Side-chain changes in a minibinder modelled against RecX

Target, regulatory protein RecX from a candidate-phylum bacterium: MTEEERARAYLVKLFKYRPRSRYEVLTRLQQKGFSKEIIQSVLEQAERAGILDDAKFAQLWVEDRLARRPRSRRLLEHELRAKGVAPEYIQRAIARAGFDEEAIARQLIAERLPRLRSLDEATRLRRLVGFLRRRGFSEEIVYRVLKSSSLA

Starting binder: MSKKEELKDMVREMDGIEAADAVYDLAKKMDEKQLEKLKEVMVEYGLPQASSKEDLLDVLDDYLMDGKAIDFLKKVVDKIVD

Modelled complex:
């Protein structure tokens, strides 16, 4: 197989599991040691074929994360920046989703609370604060949601 | 190629977010014998202990951090997935 054929085969493998950003594919091809010329050629081919599309990637990422493991706007933005997605595509994807951060945080608490009732109140509160922080919610949202929630 | 061998191959290309999702998805499908082995791996990685499958899934969803997820997934595939 030619170097270009190997690079294309590797690109197909990367998409087997989920959509990829252009930066992810670029980085992985570089790590595999493909030449700069081959990498550029393969990326351009994938872009022309519509396989690489960062605007679509950002949209799918946000939709998948909110459906599977809901989290804050800040964490979604951080993740997409780490994937090399341009800020305008990030903002467009977030806006399209139209989600309410407080409502998400309240739903997450409601889903966890029944299994935390055997814990004392202080421990239960620490667990919920830690959980919301790990999901990227701001201290303001954490405070507001836990203050207004019935933890009994 | 077996499901185990396919997973091993895919794990080489995963990041921590993908690995955490994969652990969760595998755990959802585990039977009681597999879940007992999963509890042992969770203790090894310092995750909170839980008794029910729903509790185990909550712990994985909450505490399995990107930094630990790849190594955790490798252990799960090696010890639990046939």
């Amino acid at each position: 197989m030619t170097e270009e054929e190997r690079a294309r085969a590797y690109l197909v493998k990367l998409f087997k599991y989920r959509p990829r950003s252009r930066y992810e594919v670029l980085t992985r091809l570089q790590q595999k040691g493909f030449s700069k010329e081959i990498i550029q050629s393969v990326l351009e081919q994938a872009e022309r074929a519509g396989i690489l599309d960062d605007a679509k990637f950002a949209q799918l990422w946000v939709e998948d994360r909110l459906a599977r493991r809901p989290r804050s706007r800040r964490l979604l933005e951080h993740e997409l920046r780490a994937k090399g997605v341009a800020p305008e595509y990030i903002q467009r994807a977030i806006a399209r989703a139209g989600f309410d951060e407080e409502a998400i945080a309240r739903q997450l608490i409601a889903e966890r609370l029944p299994r935390l009732r055997s814990l004392d109140e202080a421990t239960r509160l620490r667990r919920l604060v830690g959980f919301l922080r790990r999901r990227g919610f701001s201290e303001e949202i954490v405070y507001r949601v836990l203050k207004s929630s019935s933890l009994a | 190629m077996s499901k185990k061998e396919e997973l091993k191959d895919m794990v080489r290309e995963m990041d921590g977010i993908e690995a955490a999702d994969a652990v969760y998805d595998l755990a959802k499908k585990m039977d009681e014998k597999q879940l007992e082995k999963l509890k042992e791996v969770m203790v090894e990685y310092g995750l909170p202990q839980a008794s029910s499958k729903e509790d185990l899934l909550d712990v994985l969803d909450d505490y399995l951090m990107d930094g630990k997820a790849i190594d955790f997934l490798k252990k799960v595939v090696d010890k639990i997935v046939d």

The site is rich in arginine and lysine. Binder helix 1 and the following loop lie near target Tyr10, Lys13, Tyr17, Arg18 and Arg28. Helix 2 meets target Trp61, Arg65, Arg68 and Arg69, and helix 4 reaches Arg112, Arg115, Phe131, Arg134 and Arg135. All structures and outcomes here come from computation, with no laboratory measurement. Each variant is compared with the template, the best design so far, and mutations are always in the binder.

The model predicts that aspartate 9 to serine with leucine 60 to isoleucine greatly weakens the interface, leaving no reliable pose. Serine cannot keep the salt bridge from Asp9 to target Lys13. Binder Leu60 only grazes target Arg69, but either mutation could be responsible.

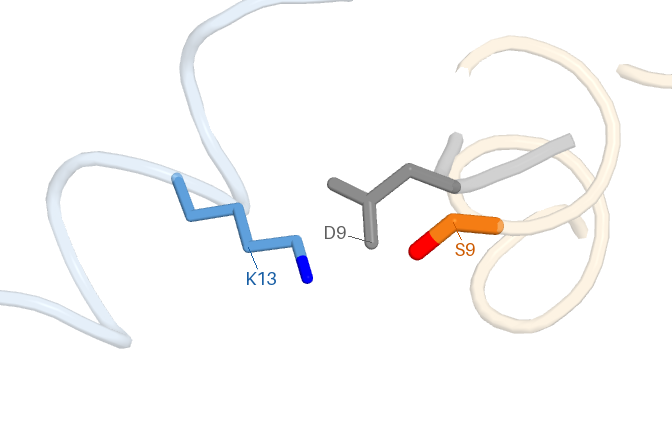
Aspartate 9 to serine, overlaid on the template's pose near target Lys13, with the old side chain gray, the new one orange and target residues blue. Only one of the repeated predictions is pictured each time, with dashes for its possible hydrogen bonds; the text follows the consensus of the predictions, so the two can differ.

With glutamate 18 to tyrosine and aspartate 62 to tryptophan, the modelled complex seems far more loosely bound, and its arrangement is uncertain. Glu18 pairs with target Arg18 and Arg20, and Asp62 with target Arg134. Neutral, bulky rings probably suit these cationic surroundings poorly.

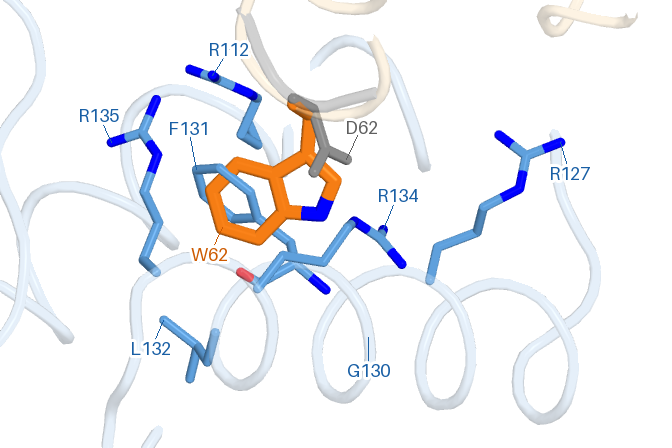
Aspartate 62 to tryptophan, overlaid on the template's pose near target Phe131 and Arg134.

Introducing methionine 14 to phenylalanine and leucine 64 to aspartate gives much looser predicted binding, without a dependable pose. Met14 rests on target Tyr17, while Leu64 scarcely meets target Arg69. A rigid ring or a new charge may fit badly in these loops.

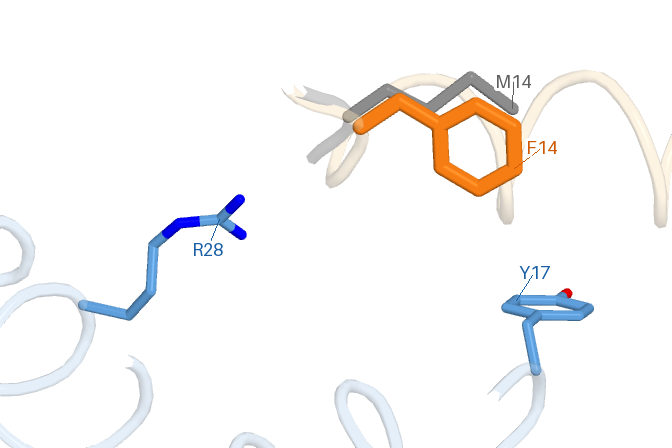
Methionine 14 to phenylalanine, with target Tyr17 and Arg28.

Glutamate 13 to aspartate with aspartate 62 to glutamate severely hurts computed binding, and no credible pose emerges. Both preserve charge but alter reach. Glu13 hydrogen-bonds to target Tyr10 and pairs with Lys13, Arg28 and Lys32, a network that a shorter acid might not span. Asp62 contacts target Phe131 and Arg134.

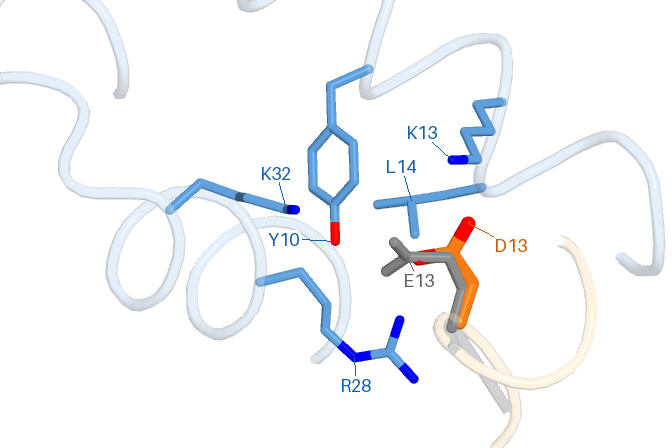
Glutamate 13 to aspartate, overlaid on the template's pose near target Tyr10, Lys13 and Arg28.

For glutamate 18 to aspartate with aspartate 71 to serine, estimated affinity is higher than the template's. Asp18 keeps the packing and salt bridge with target Arg18 but gives up Arg20, and position 71 has no lasting target contact in either form. The contacts do not explain the gain. This variant becomes the template.

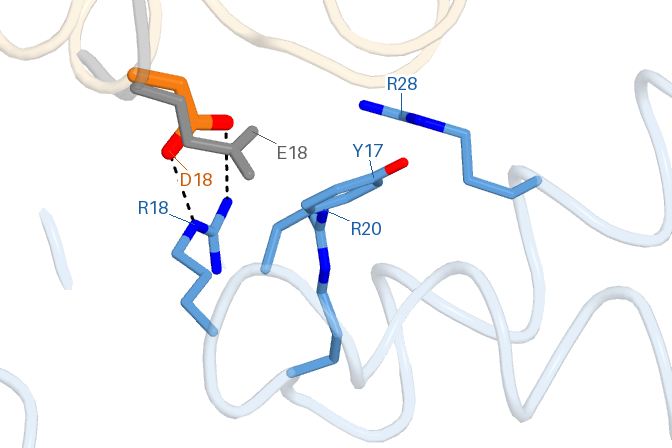
Glutamate 18 to aspartate, with target Tyr17, Arg18 and Arg20.

Glutamate 13 to aspartate with methionine 14 to valine appears to compromise modelled binding badly, leaving the pose unresolved. In this template Glu13 packs against target Tyr10, Lys13 and Leu14 and pairs with Arg28, which Met14 only brushes. Shortening Glu13 is again a plausible cause, though not an isolated one.

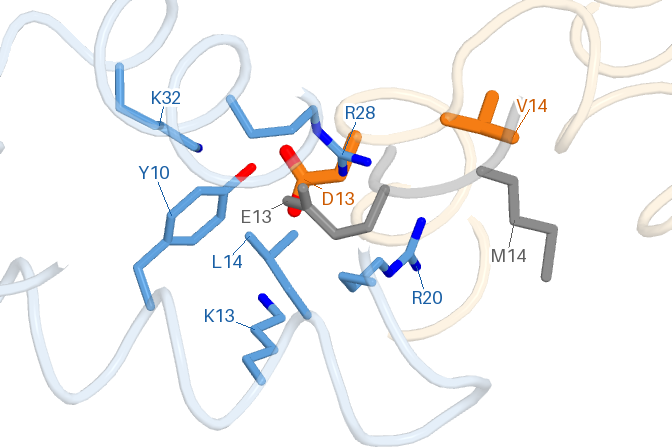
Glutamate 13 to aspartate and methionine 14 to valine, with target Tyr10, Lys13, Leu14 and Arg28.

The model indicates that aspartate 61 to serine sharply weakens the interface. Asp61 forms salt bridges with target Arg69, Arg112 and Arg135, whereas serine offers only hydrogen bonds, to Arg69 and Arg135. Although binder Asp62 picks up target Arg112, this arginine cluster seems to need a charge at position 61.

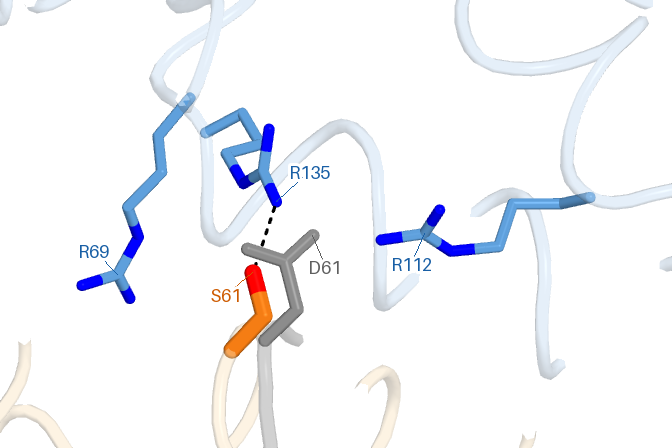
Aspartate 61 to serine, with target Arg69, Arg112 and Arg135.

With aspartate 15 to glutamate and aspartate 25 to glutamine, the predicted complex seems much less tightly bound. Glu15 retains salt bridges to target Arg18 and Lys83 and adds packing on Trp61, but neutral Gln25 lets go of target Arg68. The binder shifts, and helix 1 loses its Asp9 salt bridge to target Lys13 and its Glu13 contacts with target Tyr10.

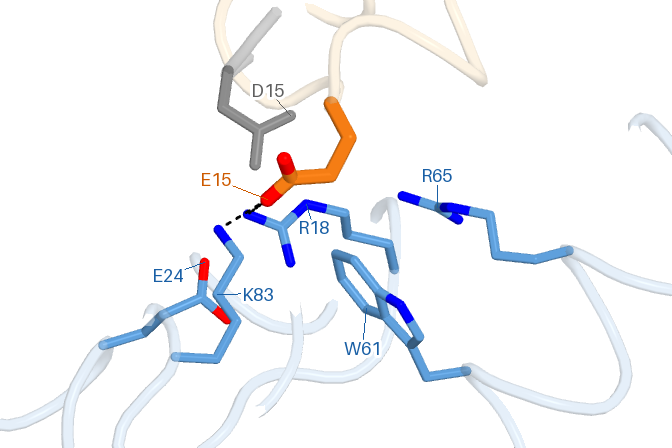
Aspartate 15 to glutamate, with target Arg18, Trp61 and Lys83.

Introducing arginine 12 to glutamate and aspartate 55 to glutamate gives tighter predicted binding. Position 12 goes from skimming target Arg28 to making a backbone hydrogen bond with it, while position 55 stays at the edge of target Arg115. Reversing a positive charge may suit this basic surface, but the mutations' shares cannot be separated. Both pass into the template.

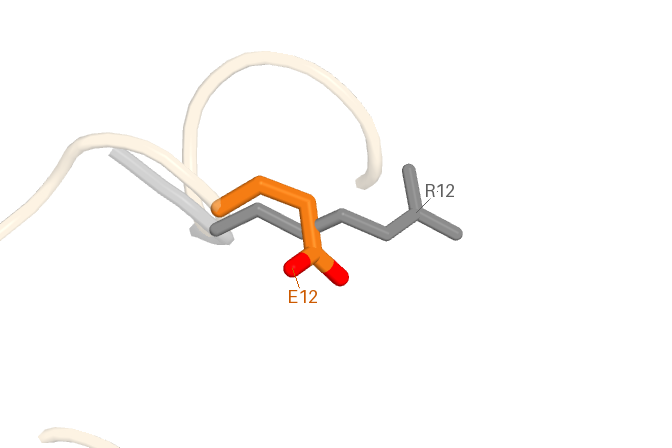
Arginine 12 to glutamate, with no target residue near enough to draw.

Methionine 14 to glutamine with alanine 20 to lysine hurts computed binding. Position 14 remains in marginal contact with target Arg28. Lys20 puts a positive charge beside target Arg69, where alanine is small and neutral, so repulsion is a likely contributor. Binder Glu13 also loses target Tyr10.

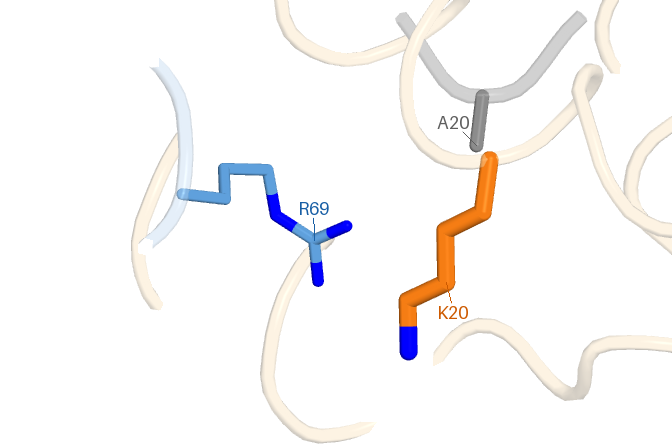
Alanine 20 to lysine, with target Arg69.

For aspartate 15 to serine with tyrosine 24 to histidine, estimated affinity is far below the template's, and no pose is trustworthy. Serine lacks the charge that links Asp15 to target Arg18 and Lys83. Histidine offers a smaller ring where Tyr24 lies against target Arg69. Either loss could matter.

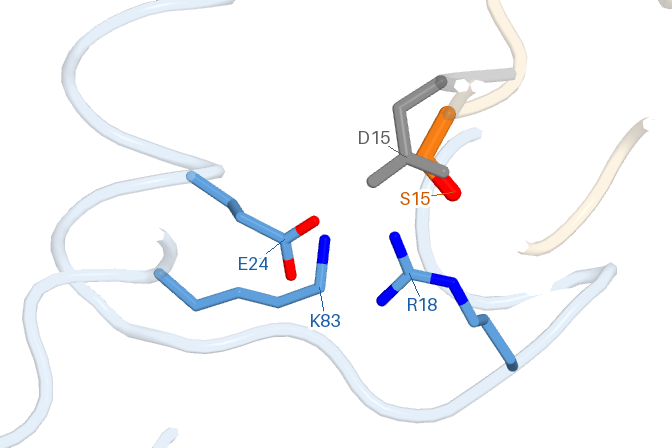
Aspartate 15 to serine, overlaid on the template's pose near target Arg18, Glu24 and Lys83.

Lysine 4 to arginine with glutamate 55 to leucine appears neutral for modelled binding. Position 4 has no persistent target contact, and leucine, like glutamate, only skirts target Arg115. A charge at position 55 therefore seems dispensable. The template is unchanged.

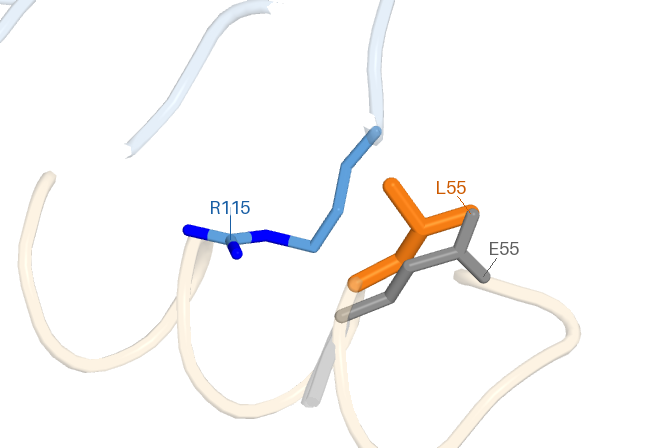
Glutamate 55 to leucine, with target Arg115.

The model predicts that aspartate 21 to glutamate weakens the interface. Asp21 pairs with target Arg65 and Arg69, despite the like charge of target Asp64 nearby. The longer acid keeps Arg69 and forms salt bridges with Arg68 and Arg71, but leaves Arg65. The contacts do not clearly explain the loss, though the Arg65 pairing may be especially valuable.

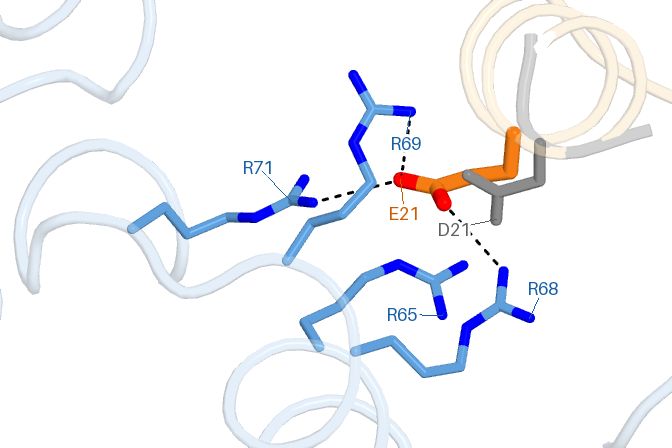
Aspartate 21 to glutamate, with target Arg65, Arg68, Arg69 and Arg71.

With aspartate 62 to glutamate alone, the modelled complex seems more tightly bound. Glu62 keeps target Arg112, trades the Arg134 salt bridge for one with Arg127, and packs on Phe131, while retaining a backbone hydrogen bond to Arg134. The extra reach apparently outweighs binder Asp58 losing target Arg112. This suggests that Asp13 was the liability when the two were paired, although the template then differed. Glu62 joins the template.

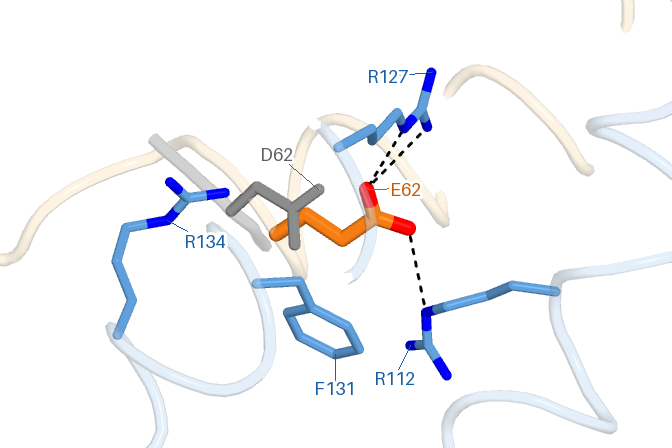
Aspartate 62 to glutamate, with target Arg112, Arg127, Phe131 and Arg134.

Introducing aspartate 58 to glutamine gives far looser predicted binding and no settled pose. Asp58 forms a salt bridge with target Arg115. The longer, neutral amide cannot reproduce that pairing, which probably helps hold helix 4 in place.

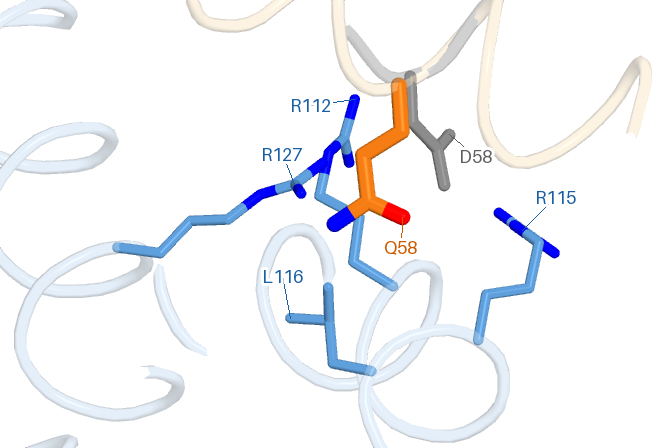
Aspartate 58 to glutamine, overlaid on the template's pose near target Arg112 and Arg115.

Aspartate 15 to tryptophan greatly hurts computed binding. The indole packs against target Arg18, Pro19, Phe57 and Trp61, but the salt bridges to Arg18 and Lys83 disappear. The pose moves, separating binder Asp9 from target Lys13 and binder Glu13 from target Tyr10. As with glutamate here, a larger side chain may displace helix 1.

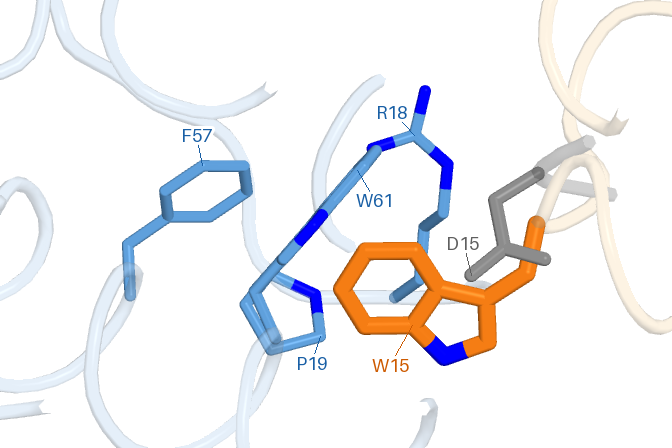
Aspartate 15 to tryptophan, with the template overlaid on the new pose near target Arg18, Pro19, Phe57 and Trp61.

For glutamate 13 to leucine with glutamate 62 to isoleucine, estimated affinity is lower than the template's. Leu13 keeps backbone hydrogen bonds to target Arg20 and Arg28 but loses the Tyr10 hydrogen bond and the Lys13 and Arg28 salt bridges. Ile62 packs on target Gly130 and Phe131 without pairing with Arg112 or Arg127. Nonpolar contact seems an incomplete substitute for these acids.

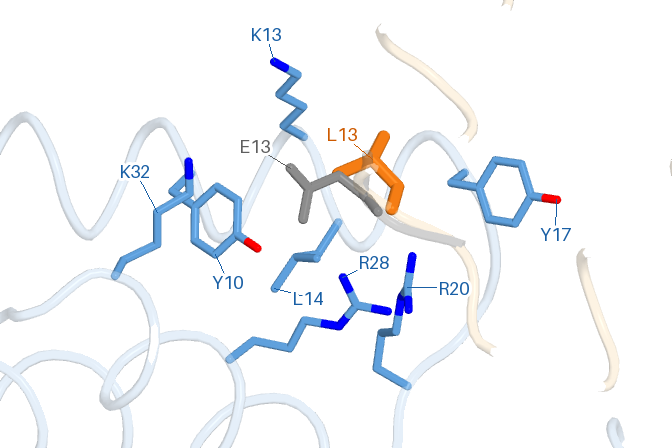
Glutamate 13 to leucine, with target Tyr10, Lys13, Tyr17 and Arg28.

The best design overall is the last template: MSKKEELKDMVEEMDGIDAADAVYDLAKKMDEKQLEKLKEVMVEYGLPQASSKEELLDVLDEYLMDGKAISFLKKVVDKIVD

It carries arginine 12 to glutamate, glutamate 18 to aspartate, aspartate 55 to glutamate, aspartate 62 to glutamate and aspartate 71 to serine. Its interface is modelled with confidence, and its predicted binding is far stronger than the starting binder's.

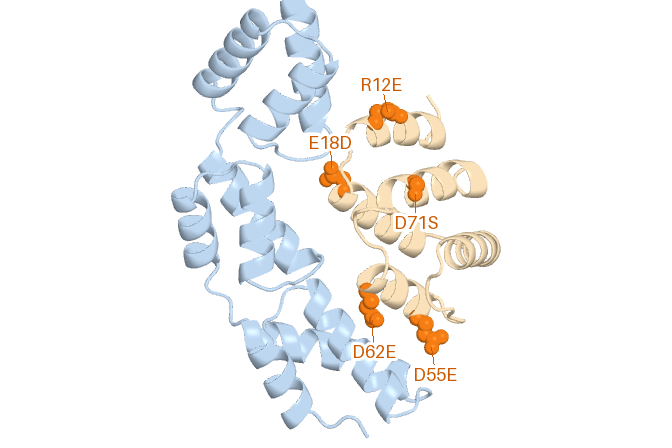
The final complex, with the target pale blue, the binder pale orange and side chains that differ from the start as orange spheres.

The predictions favor acids whose length matches the target's basic residues. Single mutations give the clearest support for binder Asp15 at target Arg18 and Lys83, Asp21 at Arg65 and Arg69, Asp58 at Arg115, Asp61 among Arg69, Arg112 and Arg135, and the longer Glu62 between Arg112 and Arg127. Paired mutations more tentatively favor binder Glu13 against target Tyr10, Lys13 and Arg28, along with adopting Glu12 and Asp18 and keeping Asp9, Met14, Tyr24 and Asp25. Binder positions 4, 55 and 71 appear tolerant. The models argue against neutralizing the central acids, adding bulk at position 15, placing a positive charge beside target Arg69, or treating aspartate and glutamate as interchangeable.